# Side-chain choices in a minibinder against a Flavobacterium DUF4348 protein

The starting design was a helical minibinder of 77 residues, modelled against a DUF4348 domain-containing protein from an unclassified Flavobacterium. Every structure and outcome described here came from computation, not experiment.

Target sequence: MRYIALVFLVLLTGCKNSKIENAPKDHGFDVFFEKFASDSVFQKKHFDFPVIAYYSDVDLPFDLKEKSIDEDSYFYTDFTKDKSIYDVSVERKKDSVIYTRRLRDTYHLPLIYKFAYKNKRWMFVEFSDLTD

Starting binder sequence: MSLVELFLAFLRVQAELRREEIEKITVEDVNSDEFLRAKGREYITEFLEEVGEPFSEDKFEVLIQLFKVKLQLAVIK

Backbone model:
């Protein structure tokens, strides 16, 4: 009786724990991104340094320039206000996510953040600033 | 041309005109939202005056997002 009741309680707790998810196709990206979006310590740990930043340059209007974001040049980005200012699109694949912001007002070129699932972790691997 | 497009053009000009000032800005500076917003208010106020637009906090909250990205990238060597 005591062991049956204990086993029954564990099974009920397990059954009521809706957090037991099937292995998600996206390796839990949304849970990862919730922290990544607003926690600077967590965000920095998930930069796959060096992170390549592509950007437009007036001197090279047809080519993108690049910079490397190293640990010494890490800067924090807050994604939590994006819905109020940007149109956000998220392209999801098994092992990669492309997060794209566009300003609504003017059909401007995007800000693109690329993530890769590496060594059982989501990592930020590339940034593109395609705004003029 | 939209206000945002004008602001992006303004920032390209300011990147050249204020090159020495920008070169003194540090990674620590651009990790401070207080610094970014204060510096951004300086640029955005000047921009809106140049284009004859009244300042408003709604315009500021849109333009500051672009300013932050552009300044953060400019600081990376």
């Amino acid at each position: 009786m005591r062991y049956i009741a204990l086993v029954f309680l564990v099974l009920l707790t397990g059954c009521k724990n809706s957090k037991i998810e099937n292995a998600p196709k996206d390796h839990g990206f949304d849970v990862f991104f919730e922290k990544f979006a607003s926690d600077s310590v967590f965000q920095k740990k998930h930069f796959d340094f060096p992170v390549i930043a592509y950007y437009s340059d007036v001197d090279l209007p047809f080519d993108l320039k690049e910079k490397s974001i190293d640990e010494d040049s890490y800067f924090y980005t807050d994604f939590t206000k994006d819905k109020s200012i940007y149109d956000v699109s998220v392209e999801r694949k098994k092992d990669s996510v492309i997060y794209t912001r566009r300003l609504r007002d003017t059909y401007h070129l995007p800000l693109i953040y690329k993530f890769a699932y590496k060594n059982k972790r989501w990592m930020f691997v590339e940034f593109s600033d395609l705004t003029d | 041309m939209s206000l945002v497009e004008l602001f992006l053009a303004f920032l390209r000009v300011q990147a050249e005109l204020r090159r020495e000032e920008i070169e003194k800005i540090t990674v620590e500076d651009v990790n401070s939202d207080e610094f970014l917003r204060a510096k951004g208010r300086e640029y955005i106020t000047e921009f809106l005056e140049e284009v004859g637009e009244p300042f408003s906090e709604d315009k500021f909250e849109v333009l500051i997002q672009l300013f932050k990205v552009k300044l953060q990238l400019a600081v990376i060597k």

The binder laid helix 4 across the target's strands. Its Q65, L66 and V69 met a largely hydrophobic patch made of target I85, Y86, L103, L111 and F127, while its K70 formed a salt bridge with target D129. Further along, binder Q72 rested against target F75, and the backbones of binder L73 and I76 hydrogen-bonded to target K67. Helix 1 reached target V58, T106 and T131, and helix 2 lay along the target loop from S73 to Y76.

Each step applied one or two substitutions to the best design so far and was compared with it.

## Step 1: V62→T

The substitution V62→T, in helix 4, left the ranking about the same. Valine had only grazed target L103, whereas the similarly sized threonine settled against it. Elsewhere, binder Q72 lost its hydrogen bond to the backbone of target Y76. The starting design was retained.

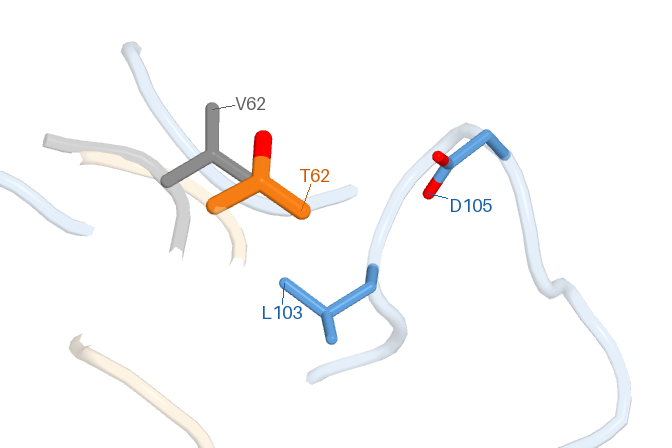
V62→T beside target L103 and D105, with the old side chain in gray, the new one in orange and target residues in blue. The close-ups each come from a single predicted structure, whose polar contacts are dashed; the description keeps to bonds found in a majority of the models.

## Step 2: L8→F and Q65→Y

Pairing L8→F in helix 1 with Q65→Y in helix 4 gave a design that ranked about level with the start, and neither was kept. F8 added contact with target D132, and Y65 reached beyond target I85 and Y86 to R101, L103 and L111. Binder D33 gained a salt bridge with target K81, but binder E61 approached the like charge of target D82. Gains and costs may have cancelled.

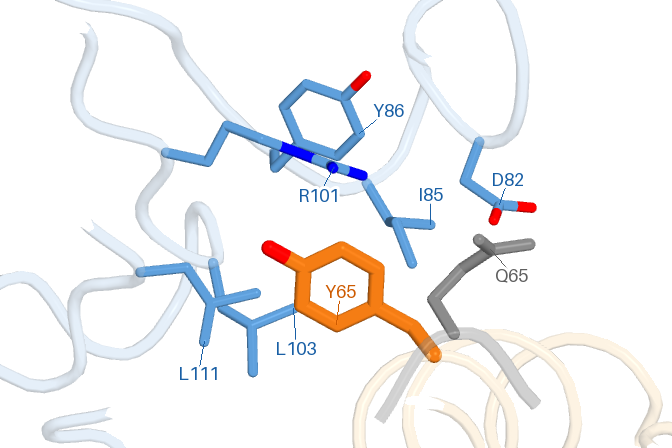
Q65→Y among target D82, I85, Y86, R101, L103 and L111.

## Step 3: Q72→W

With Q72→W in helix 4, the design ranked lower and was set aside. Tryptophan still met target F75, added I69 and F127, and hydrogen-bonded to the target backbone at S73 instead of Y76. However, binder L73 and I76 lost their contacts with target F127 and I69, respectively, suggesting that the large ring displaced its own neighbours.

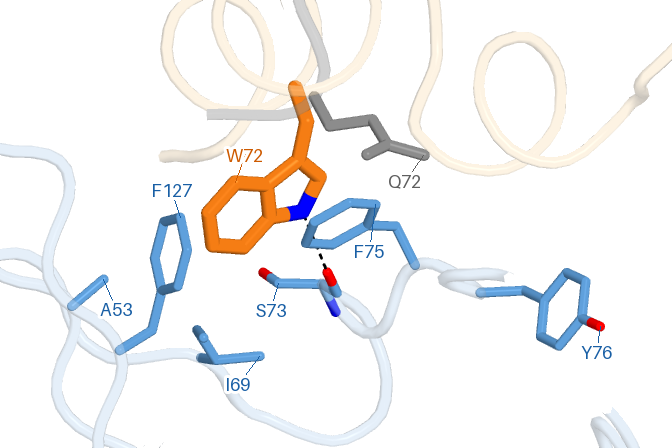
Q72→W with target I69, S73, F75, Y76 and F127.

## Step 4: E5→K

Reversing a charge in helix 1 with E5→K made no appreciable difference to the ranking, so glutamate stayed. It had skimmed target T106 and H108, and lysine was just as loosely associated with target H108 and D132. The position was probably too peripheral for its charge to matter much.

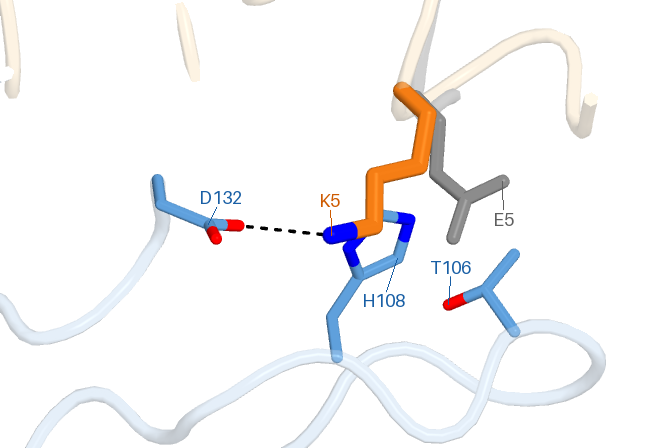
E5→K near target T106, H108 and D132.

## Step 5: L73→H

The helix 4 substitution L73→H ranked far worse and was discarded. Leucine had lain against target F127 and D129, with its backbone bonded to target K67. The variant could not be placed reliably on the target, so its contacts were unknown. A polar ring plausibly suited this site less well than an aliphatic side chain.

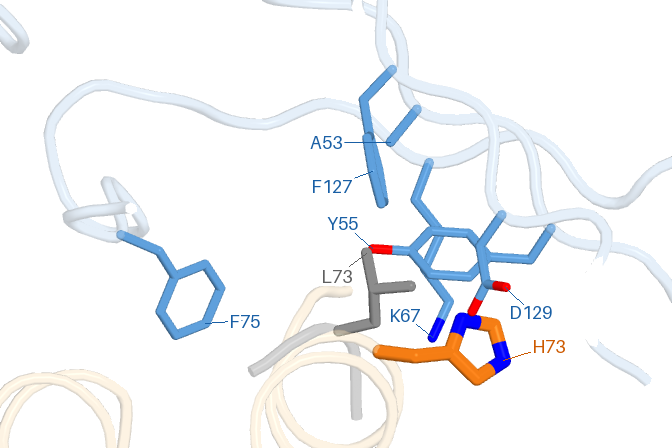
L73→H with target Y55, K67, F127 and D129.

## Step 6: Q72→E

Introducing Q72→E produced a design that ranked higher and became the best design so far. Glutamate kept the contact with target F75 but gave up the hydrogen bond to the backbone of target Y76. Binder V27 and V30 now also met target F75, and binder V62 met target L103, although binder L73 left target F127. Unlike tryptophan, glutamate is close to glutamine in size, and the benefit may have come indirectly from a closer fit of helix 2.

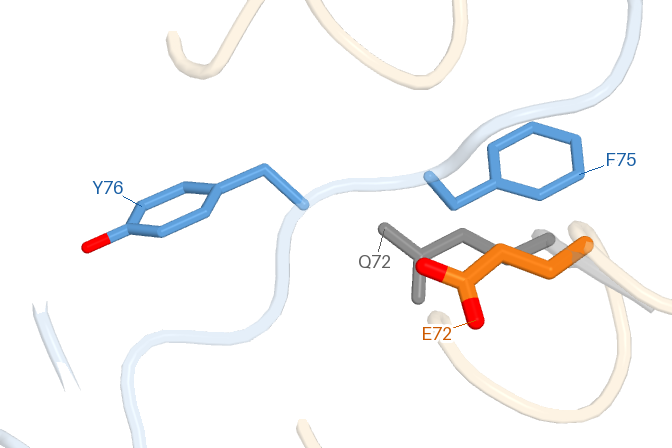
Q72→E beside target F75 and Y76.

## Step 7: E72→L and L73→V

Together, E72→L and L73→V ranked far lower, and both were rejected. E72 had touched target F75, and L73 had touched target Y55 and D129, but no dependable arrangement emerged for the variant. Removing the charge, shortening the side chain at 73, or both could have been responsible.

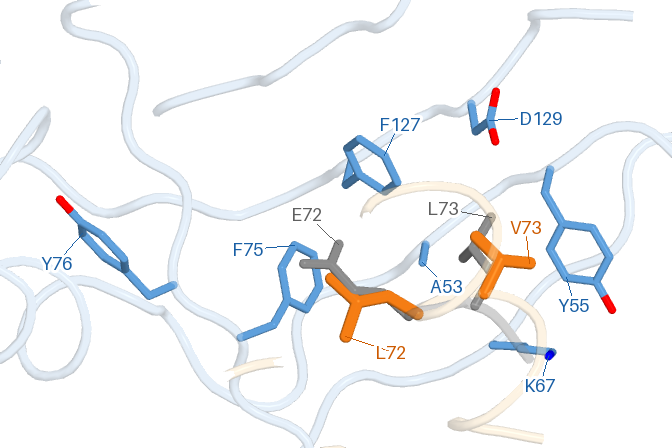
E72→L and L73→V with target Y55, K67, F75, F127 and D129.

## Step 8: Q65→F and L66→M

A design carrying Q65→F and L66→M in helix 4 ranked better, and both substitutions were carried forward. Phenylalanine gave up glutamine's hydrogen bond to target D82, but stayed against target D82, I85 and Y86 and extended to R101, L103 and L111. Methionine kept leucine's partners, target L103 and T131. Binder S2 also gained a hydrogen bond to the backbone of target D105.

An aromatic ring covering the hydrophobic patch was the likelier explanation, although this step did not separate the two substitutions.

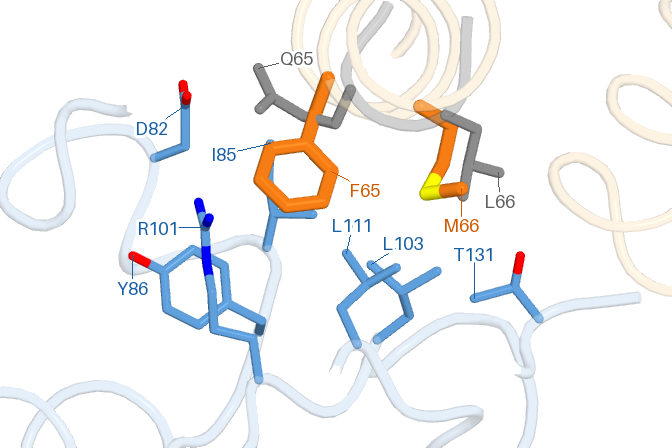
Q65→F and L66→M with target D82, I85, Y86, R101, L103, L111 and T131.

## Step 9: V27→F and V75→N

Combining V27→F in helix 2 with V75→N in helix 4 ranked far worse, and the valines were retained. Both had touched target F75. F27 lay instead along target D72, S73 and Y74, while the polar N75 found no lasting partner. Binder V30 also left target F75, so uncovering that ring may have been the cost.

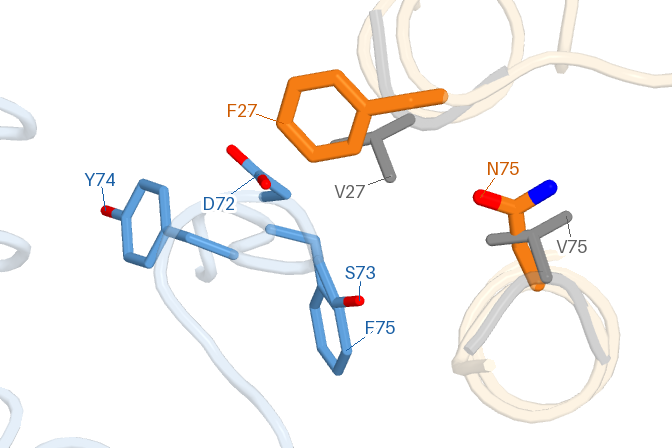
V27→F and V75→N along target D72, S73, Y74 and F75.

## Step 10: F65→I

On its own, F65→I ranked far lower, so phenylalanine stayed. Isoleucine reached target I85 and Y86 but no longer D82, R101, L103 or L111. Hydrophobicity alone seemed insufficient here, since the shorter, branched side chain did not span the surface that the flat ring had covered.

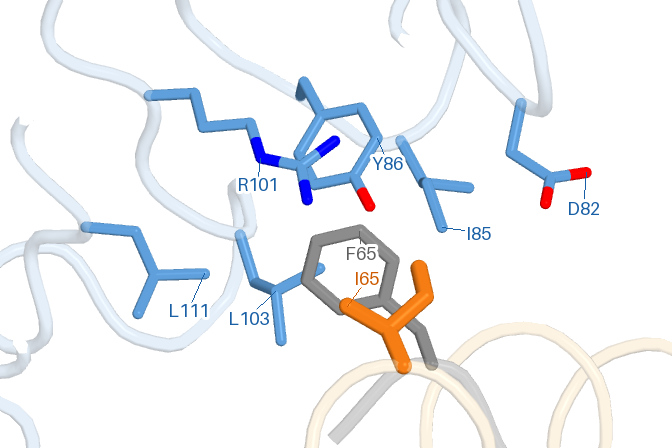
F65→I among target D82, I85, Y86, R101, L103 and L111.

## Step 11: K70→A and V75→L

The helix 4 pair K70→A and V75→L ranked far worse and was dropped. K70 had formed salt bridges with target D129 and D132 and a hydrogen bond with target T131, none of which an alanine side chain can supply. That loss was a plausible cause, but the variant's placement was uncertain, and a larger residue beside target F75 may also have mattered.

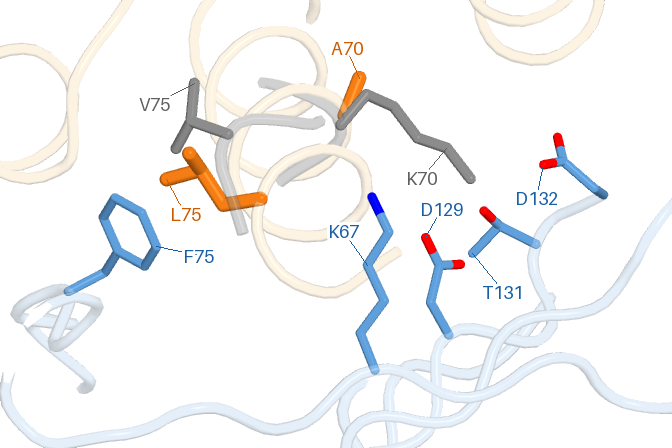
K70→A and V75→L, overlaid on the earlier design's pose, with target K67, F75, D129, T131 and D132.

## Step 12: L8→W

After L8→W in helix 1, the design ranked far lower and was not kept. Tryptophan preserved the contact with target T131 and added D132. Meanwhile, binder S2 lost its hydrogen bond to target D105, and binder F65 lost contact with target D82. The extra bulk may have shifted how the binder sat.

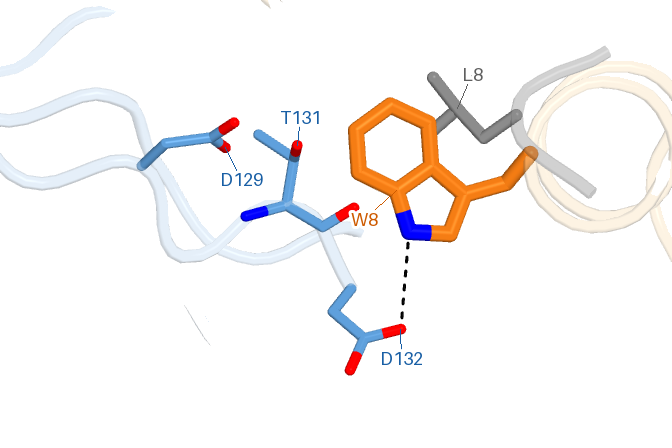
L8→W beside target D129, T131 and D132.

## Step 13: V30→L and K70→M

Making V30→L in helix 2 alongside K70→M ranked far worse, and neither was adopted. V30 had touched target F75, but the variant gave no trustworthy model for comparison. Methionine approximates lysine's length without the charge that paired with target D129 and D132. As in step 11, this pointed toward a need for that charge, though a second substitution again clouded the inference.

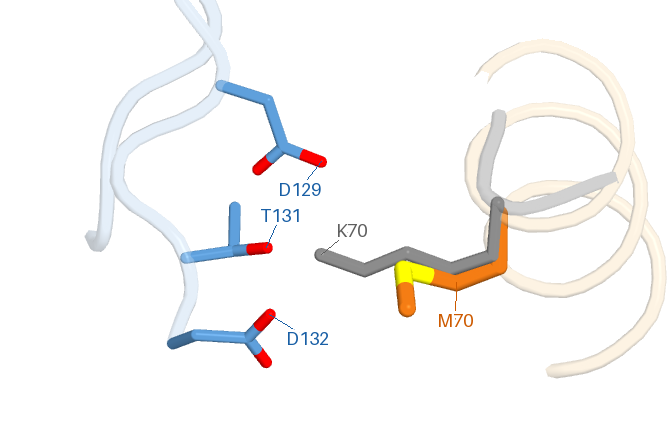
K70→M, overlaid on the earlier design's pose, with target D129, T131 and D132.

## Step 14: L8→Y

The L8→Y variant ranked far below the best design so far and was discarded. Tyrosine, like leucine, met target T131. Binder V4 gained contacts with target L103 and H108, while binder S2 lost its bond to target D105, suggesting that helix 1 had moved to accommodate the ring.

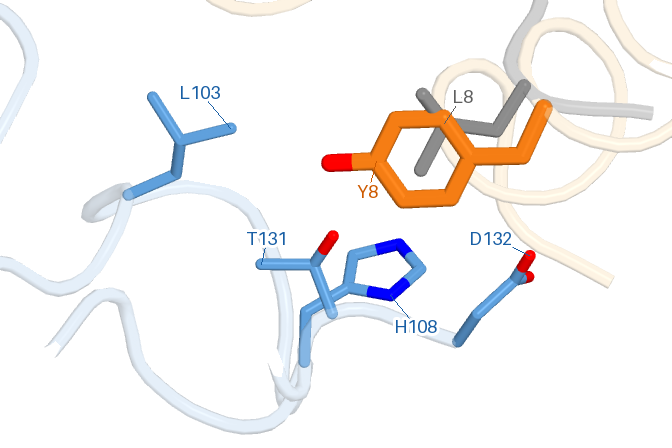
L8→Y with target L103, H108, T131 and D132.

## Step 15: L8→A

Shortening the same side chain with L8→A also ranked far lower. Alanine lost target T131 and only brushed D132, while binder F65 and M66 lost target D82 and L103, respectively. Leucine, which was retained, seemed to offer a suitable intermediate size. Phenylalanine had appeared tolerable in step 2, but Q65→Y could have masked a cost.

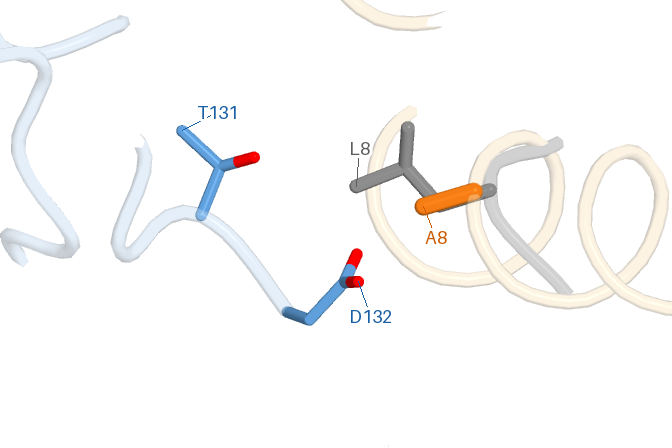
L8→A beside target T131 and D132.

## Step 16: V27→K

With V27→K in helix 2, the design ranked far worse, so valine remained. Lysine kept the contacts with target S73 and F75 and added hydrogen bonds to the target backbone at D72 and Y74. However, binder N31 lost its bond to target Y74, and binder K68 its bond to target Y76. The new bonds may have come at the expense of the existing fit.

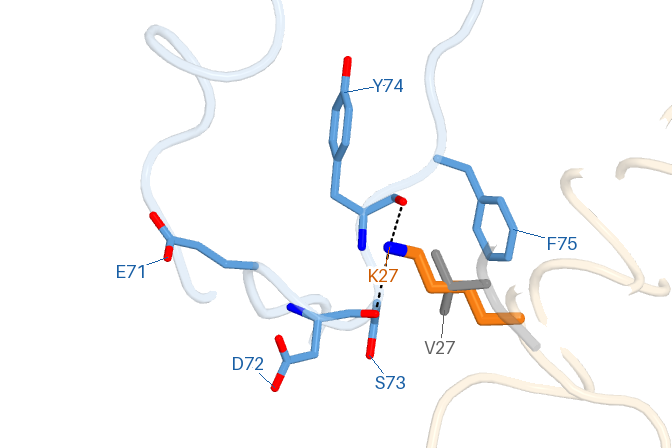
V27→K along target E71, D72, S73, Y74 and F75.

## Step 17: E5→M and V27→L

The combination of E5→M and V27→L ranked far lower and was rejected. Methionine gained contact with target Y107, and leucine kept valine's partners, target S73 and F75. Yet binder V30 left target F75, and binder N31 and K68 lost the same bonds as in step 16. Crowding at position 27 would fit all the larger residues tried there, although M5 could have contributed.

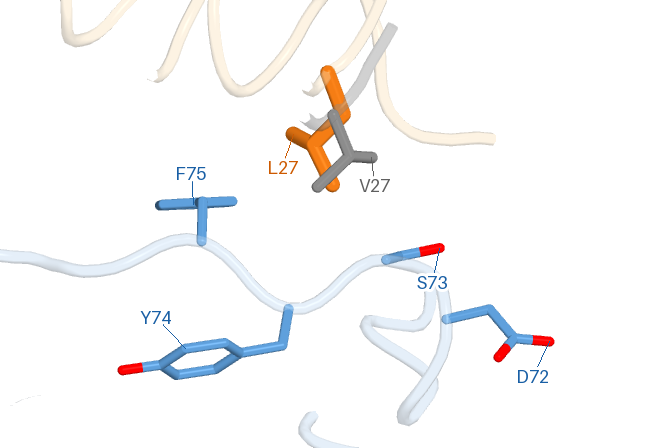
V27→L beside target D72, S73, Y74 and F75.

## Step 18: L73→I

The ranking was essentially unchanged by L73→I, and leucine was kept. Isoleucine preserved the backbone hydrogen bond to target K67 and the contact with target D129, adding Y55 and F127. Set against the histidine and valine variants, this suggested that the site accepted a different shape if size and hydrophobicity were conserved.

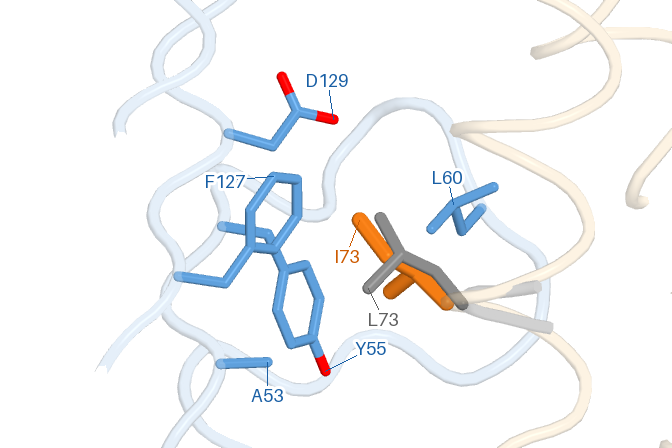
L73→I among target A53, Y55, L60, F127 and D129.

## Step 19: N31→R

The helix 2 substitution N31→R ranked higher and was adopted. Asparagine had hydrogen-bonded to the target backbone at Y74 and Y76, whereas arginine bonded at D72 and Y74, still lying against target F75. The backbone of binder A74 gained a bond to target K67, and binder I76 met target S73.

Arginine's long side chain and hydrogen-bond donors probably suited the loop's carbonyl groups. Binder K68 lost its bond to target Y76 here too, so that loss alone was unlikely to explain steps 16 and 17.

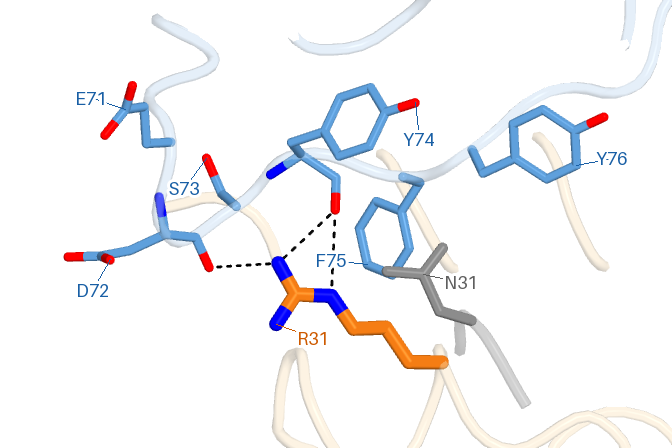
N31→R along target E71, D72, S73, Y74, F75 and Y76.

## The final design

The best design overall carried N31→R, Q65→F, L66→M and Q72→E. It ranked far better than the start, and its interface was predicted with confidence.

Final binder sequence: MSLVELFLAFLRVQAELRREEIEKITVEDVRSDEFLRAKGREYITEFLEEVGEPFSEDKFEVLIFMFKVKLELAVIK

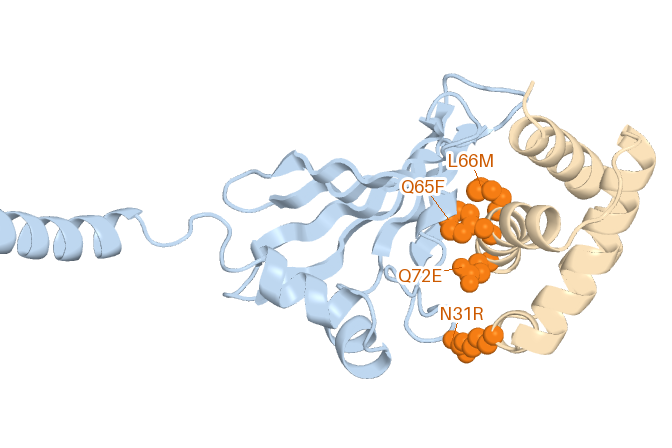
The final complex, with the target in pale blue, the binder in pale orange and side chains that differ from the start as orange spheres.

## What this target wants from a binder

The predictions favored an interface carried by helix 4. At binder position 65, they preferred phenylalanine, spanning the target patch from I85 to L111, over the shorter isoleucine. Methionine at 66 accompanied that ring but was never tested alone. Position 73 suited leucine or isoleucine, and position 72 did best with glutamate. Lysine at 70 appeared to match target D129 and D132, although it was replaced only in paired substitutions.

On the flanks, the predictions favored leucine at binder position 8 against target T131, and arginine at 31 to bond with the backbone of the target's loop. Compact valines at 27, 30 and 75 surrounded target F75, though only position 27 was varied alone.

The changes to avoid, by these predictions, were tryptophan, tyrosine or alanine at 8, tryptophan at 72, histidine at 73 and lysine at 27, and probably also other large residues at 27 or an uncharged one at 70. Added bulk was favored where it extended the interface, and disfavored where it seemed to displace neighbouring binder residues from the target.